User: The target is the divalent-cation tolerance protein CutA from Rhodospirillales: MTEDSLCFVYITASSKGEANSIGELLVQQKLAACVNIFDEMTSIYRWQGKIEKSSEFVIIAKTHQLLVDDLCEKVKQIHSYECPCIVSIPVEGGNHEFLDWIGQQVIERK
The starting antibody Fv is: VH: QVQLVQSGAEVKKPGSSVKVSCKASGGIFRDYAISWVRQAPGQGLEWMGGIIRLLGRTNYAQKFQGRVTITADESTSTAYMELSSLRSEDTAVYYCARRSVFSFAPDRGVVWGQGTMVTVSS VL: QSVLTQPPSVSGAPGQRVTISCTGGNSNIDLGYAVHWYQQLPGAAPKLLIYGGDGRASGVPDRFSGSQSGTSASLAITGLQADDEADYYCQSRDSSDRIYFFGGGTQLTVL
Where do they meet?

Advisor: All structures and binding outcomes here are computed, and none is measured. Numbering runs sequentially along each chain; antibody residues carry VH or VL, and unprefixed residues are the target's. VH CDR3 covers Tyr45, Trp47, Glu56 and the Ser80 to Cys83 loop, while VL reaches Ser14, Ser15 and helical Gln77 and Ile78. Each step modifies the parent, the best design so far.

User: How does VH Ser103Pro fare against the starting parent?

Advisor: This CDR3 serine hydrogen-bonds to Glu56 and rests against Tyr81. The variant is predicted to fare worse. Proline contacts Tyr81, Pro84 and Cys85, which probably cannot repay the lost Glu56 bond.

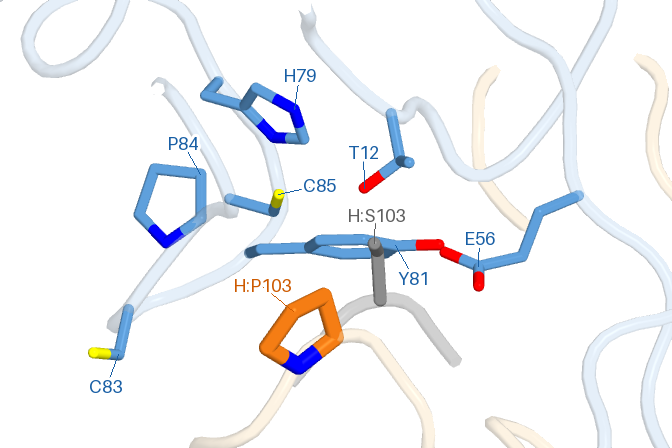
VH Ser103Pro near Glu56 and Tyr81, with the old side chain gray, the new orange and target residues blue. Throughout, dashed lines are the polar contacts of just the one model drawn; the text counts only contacts that most of the models share.

User: Would VH Ile28Phe/VH Ala105Pro/VL Tyr33Phe/VL Arg98Tyr bind any differently?

Advisor: In order, the originals graze Gln48, contact Tyr45 and Trp47, contact Gln77 and Ile78, and brush Glu73, Lys76 and Glu82. Predicted binding is weaker. The new tyrosine meets Glu82, but proline loses Tyr45, and two salt bridges to Glu82 disappear elsewhere, possibly explaining the decline.

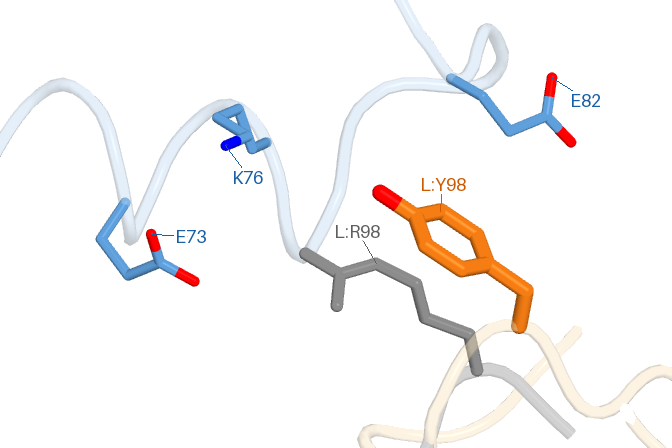
VL Arg98Tyr with Glu73, Lys76 and Glu82.

User: Is it true that VL Tyr33Val would leave binding unaffected?

Advisor: This CDR1 tyrosine lies against Gln77 and Ile78. Modelled binding is essentially unaffected, and the parent stays. Valine keeps the Ile78 contact, which seems sufficient in this parent.

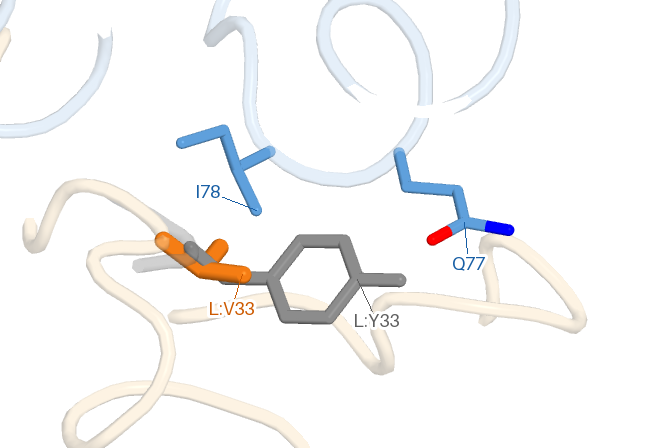
VL Tyr33Val with Gln77 and Ile78.

User: Could VH Gly27Thr/VH Tyr32Phe/VH Phe102Gln/VL Gly55Gln cost some grip?

Advisor: The glycines skim Gln48 and Ser15, respectively. Tyrosine bonds to Gln48, both rings contact Trp47, and phenylalanine also meets Cys83. The predicted grip loosens greatly. No reliable pose emerges, so contacts cannot explain why.

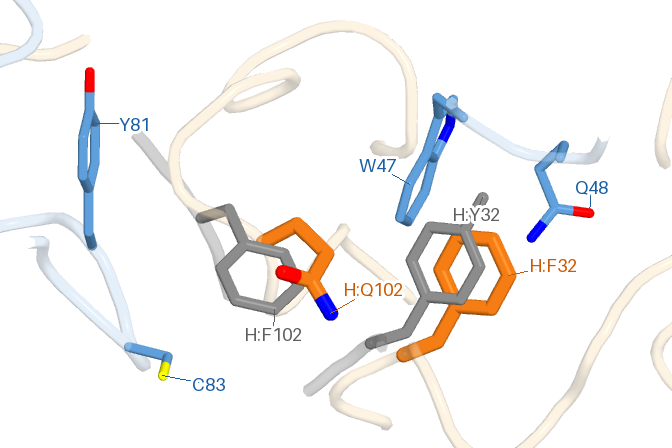
VH Tyr32Phe/VH Phe102Gln with Trp47, Gln48 and Cys83.

User: How does VH Ile52Phe/VH Ala105Met/VL His36Thr/VL Arg93Ser fare?

Advisor: Isoleucine touches Glu82, alanine touches Tyr45 and Trp47, and histidine grazes Ser80. Arginine bonds to the Lys76 and Gln77 backbones and pairs with Glu82. The variant is predicted to fare far worse. Phenylalanine keeps Glu82, but methionine makes only glancing contact, and threonine and serine nothing steady. Losing arginine's network plausibly contributes.

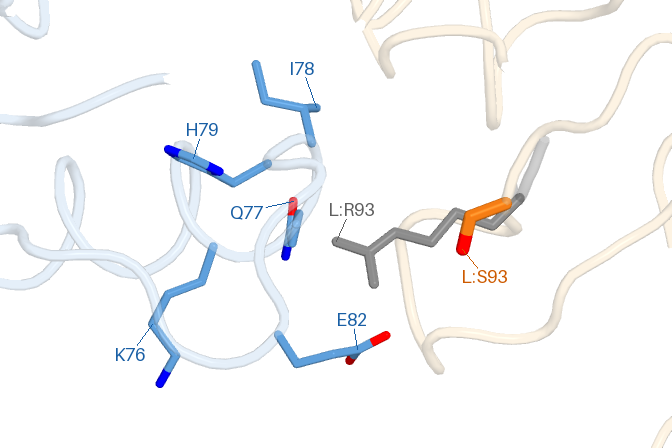
VL Arg93Ser with Lys76, Gln77 and Glu82.

User: Would VH Ala105Ser/VL Leu31Tyr/VL Gly53Asn/VL Ala57Pro change binding?

Advisor: The VH alanine contacts Tyr45 and Trp47, leucine brushes Leu25 and Ile78, and the others have no lasting contact. Predicted binding is stronger, making this the parent. Serine keeps Trp47, tyrosine bonds to Lys74 and meets Ile78, asparagine bonds to Ser21 and the Gly17 backbone, and proline stays unengaged. The new hydrogen bonds probably help, though no substitution is isolated.

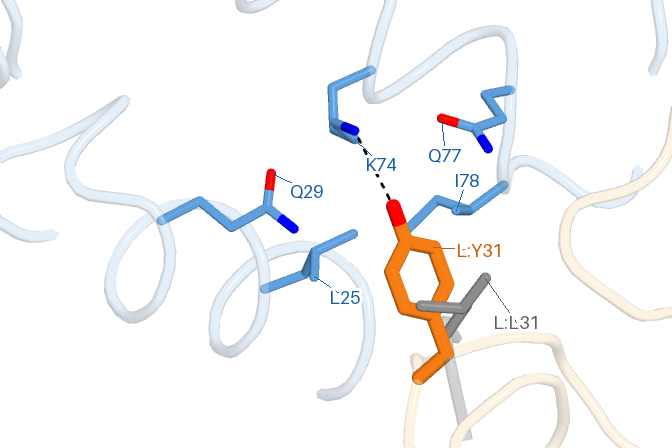
VL Leu31Tyr with Leu25, Lys74 and Ile78.

User: Is binding unaffected by VH Ser103Leu?

Advisor: The serine still bonds to Glu56 beside Tyr81. Binding is expected to drop. Leucine touches both, plus Ala13 and Ser14, but like proline lacks the hydroxyl that the carboxylate apparently favors.

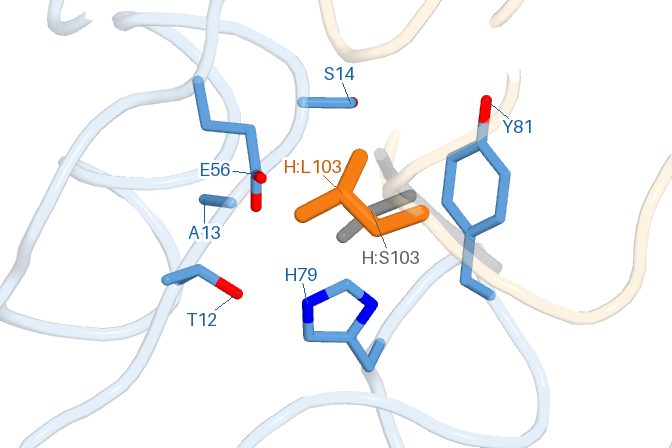
VH Ser103Leu with Ala13, Ser14, Glu56 and Tyr81.

User: Could VL Ser95Gly loosen the grip?

Advisor: This CDR3 serine only skims Gln77. The modelled grip tightens, and the substitution is carried forward. Glycine makes no stable contact, and VL Tyr31 and VL Tyr33 lose some packing, so contacts do not explain the gain.

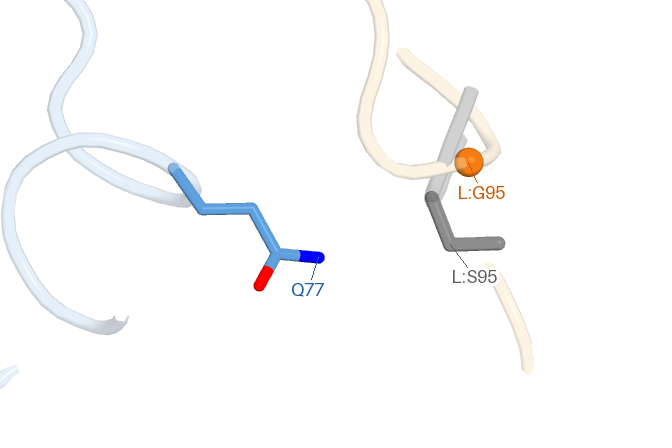
VL Ser95Gly with Gln77.

User: How does VH Asp107Gly/VL Tyr31Arg/VL Gly55Pro/VL Arg98Leu compare with this parent?

Advisor: Aspartate grazes Trp47, tyrosine engages Leu25 and Lys74, and glycine brushes Ser15. Arginine now pairs with Glu82 and bonds to the backbones of Lys76 and His79 through Tyr81. The variant is predicted to fare far worse. Leucine retains only Glu82 packing, proline meets Ser15, and the others hardly engage. The lost polar bonds are a likely cause.

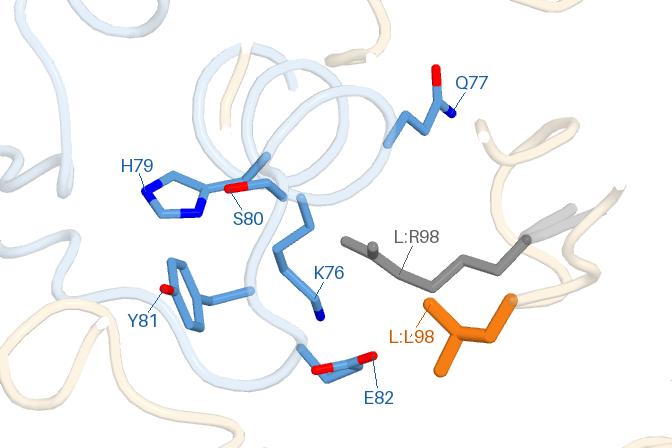
VL Arg98Leu with Lys76 and His79 through Glu82.

User: Would VH Arg99Lys/VH Ser103Val/VH Ser105Ala/VL Tyr33Val bind differently?

Advisor: Arginine bonds to the Ser80 backbone, the serines engage Glu56 and Trp47 respectively, and tyrosine now bonds to Gln77 beside Ile78. Computed binding is much weaker. Lysine and alanine preserve their predecessors' contacts, while both valines pack without hydrogen bonding, which may account for the loss.

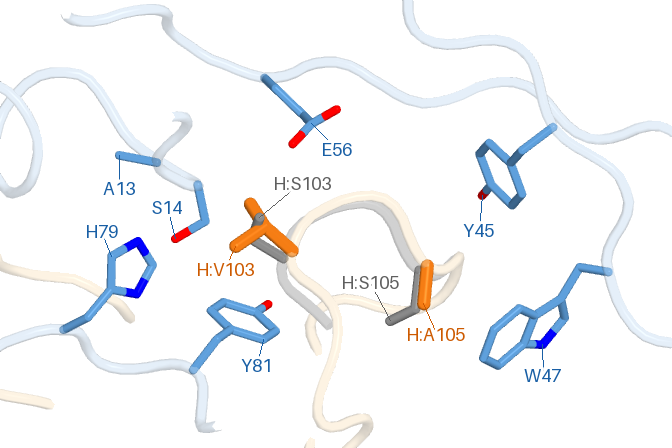
VH Ser103Val/VH Ser105Ala with Trp47, Glu56 and Tyr81.

User: Is it true that VH Phe104Met/VH Arg108Pro/VL His36Arg/VL Tyr51Glu leaves binding unchanged?

Advisor: Phenylalanine lies against Tyr45 and Trp47, its backbone bonding to Tyr45 and Ser54. Arginine bonds to the Ser14 and Ser55 backbones, histidine grazes Ser80, and the framework tyrosine covers Ser14 and Ser15. Predicted binding drops sharply. Methionine keeps only Tyr45 packing, while proline and glutamate largely disengage, probably outweighing the new arginine's bond to Ser80.

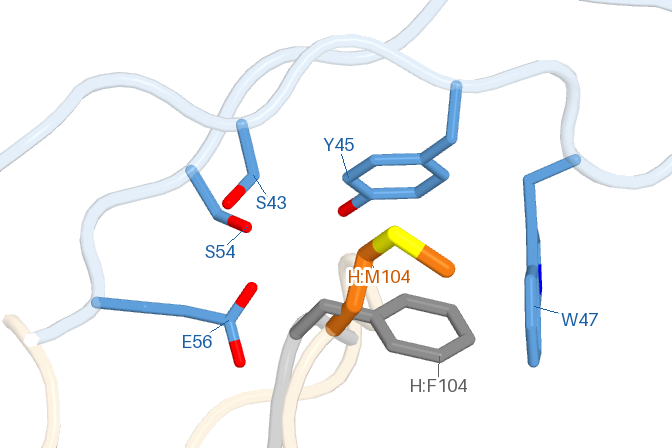
VH Phe104Met with Tyr45, Trp47 and Ser54.

User: Could VL Tyr33Leu cost some grip?

Advisor: The tyrosine bonds to Gln77 and rests on Ile78. The predicted grip loosens. Leucine preserves the hydrophobic contact, suggesting that the missing hydrogen bond matters.

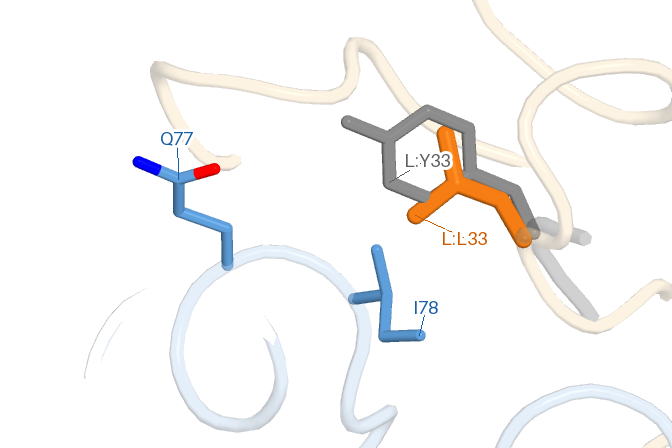
VL Tyr33Leu with Gln77 and Ile78.

User: How does VH Val110Thr/VL Tyr31Leu/VL Tyr33Ile/VL Ser96Lys fare?

Advisor: Valine has no steady contact, the tyrosines bond to Lys74 and Gln77 respectively, and serine touches Gln77. The variant fares worse in the predictions. Isoleucine holds Ile78, leucine merely brushes the target, and threonine and lysine are unengaged. Removing both tyrosine hydroxyls may be responsible.

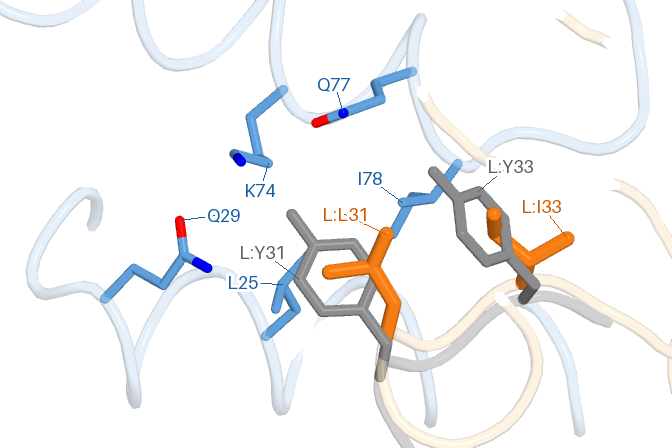
VL Tyr31Leu/VL Tyr33Ile with Leu25, Lys74, Gln77 and Ile78.

User: Would VH Arg99Lys alone alter binding?

Advisor: This CDR3 arginine bonds to the Ser80 backbone. Predicted binding is essentially no different, so the parent stays. Lysine keeps that bond and adds a salt bridge to Glu82, so either positive side chain seems suitable.

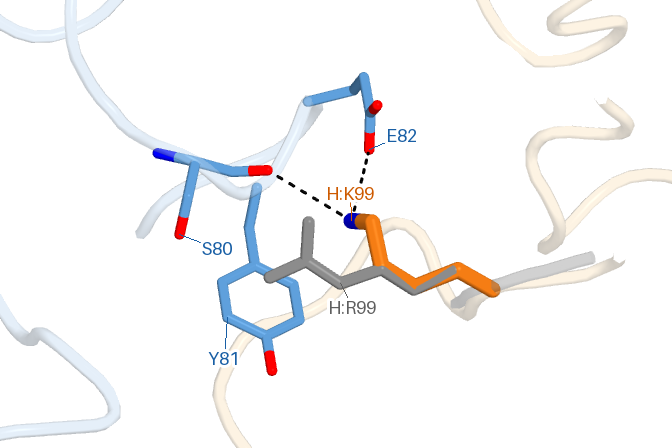
VH Arg99Lys with Ser80, Tyr81 and Glu82.

User: Is the current parent's binding unaffected by VL Tyr33Val?

Advisor: Here the tyrosine touches Ile78 and bonds to Gln77. Modelled binding falls steeply. Valine keeps only Ile78, and VL Tyr31 and VL Ser96 lose packing too. The same substitution may be neutral in the starting design because there is no tyrosine bond to Gln77 to lose.

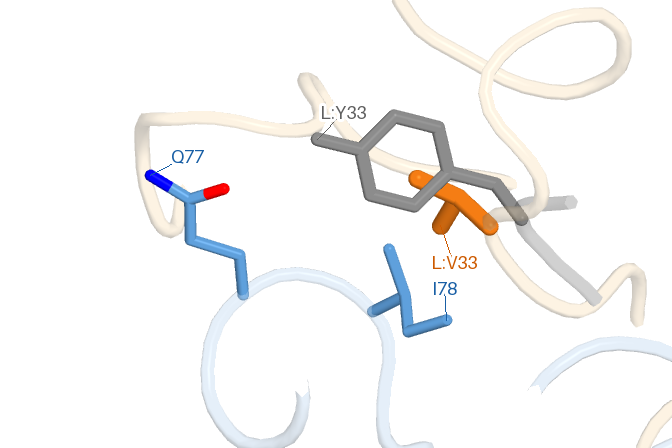
VL Tyr33Val beside Gln77 and Ile78.

User: Could VL Ser96Arg weaken the grip?

Advisor: This CDR3 serine sits against Gln77. The predicted grip stays about the same, and the parent is retained. Arginine adds a bond to Gln77, perhaps offset by repulsion from nearby Lys74.

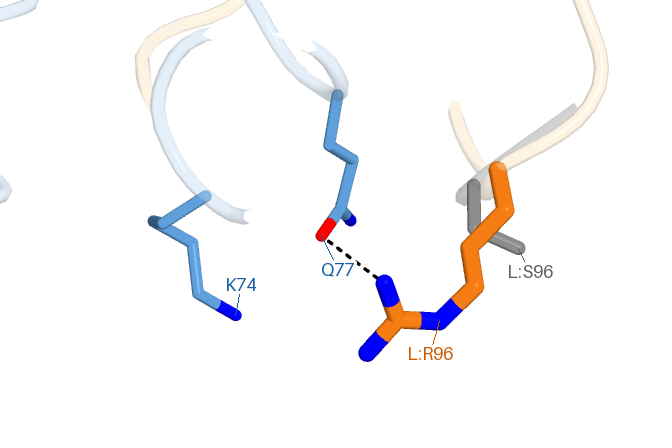
VL Ser96Arg with Lys74 and Gln77.

User: How does VL Gly55Phe fare?

Advisor: This CDR2 glycine scarcely reaches Ser15. The variant is predicted to fare far worse. Phenylalanine settles against Ser15, while VL Tyr51 trades Ser14 and Ser15 for Ser80 and Tyr81, suggesting that the bulk disturbs the local fit.

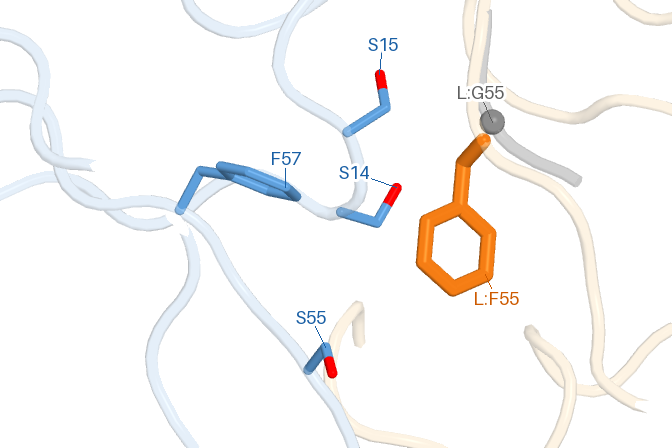
VL Gly55Phe with Ser14 and Ser15.

User: Which design is best overall?

Advisor: It carries VH Ala105Ser/VL Leu31Tyr/VL Gly53Asn/VL Ala57Pro/VL Ser95Gly and is predicted to bind far better than the start, with a confidently modelled interface.
Its sequence is: VH: QVQLVQSGAEVKKPGSSVKVSCKASGGIFRDYAISWVRQAPGQGLEWMGGIIRLLGRTNYAQKFQGRVTITADESTSTAYMELSSLRSEDTAVYYCARRSVFSFSPDRGVVWGQGTMVTVSS VL: QSVLTQPPSVSGAPGQRVTISCTGGNSNIDYGYAVHWYQQLPGAAPKLLIYGNDGRPSGVPDRFSGSQSGTSASLAITGLQADDEADYYCQSRDGSDRIYFFGGGTQLTVL

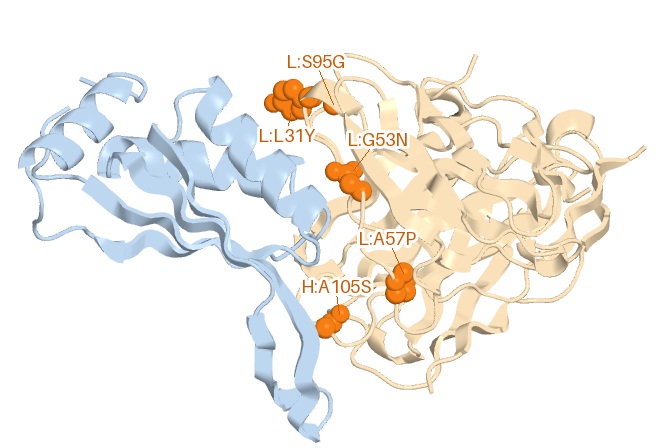
The final complex, with the target pale blue, the binder pale orange and side chains differing from the start as orange spheres.

User: What does this target want from a binder?

Advisor: The predictions favor aromatic packing supported by hydrogen bonds. VH Phe102 and VH Phe104 cover Trp47, while VH Arg108, VL Arg93 and VL Arg98 bond to target backbone, though all are tested only in combinations. Single substitutions support a small hydroxyl at VH 103 facing Glu56, arginine or lysine at VH 99, glycine at VL 95, and tyrosine at VL 33 once it bonds to Gln77. VL Tyr31 and VL Asn53, favored as part of a group, add polar links to the helices.

The predictions argue against nonpolar replacements at VH 103, bulk at VL 55, and trading hydrogen bonds for hydrophobic contact alone. A substitution tolerated in one parent can be costly in another.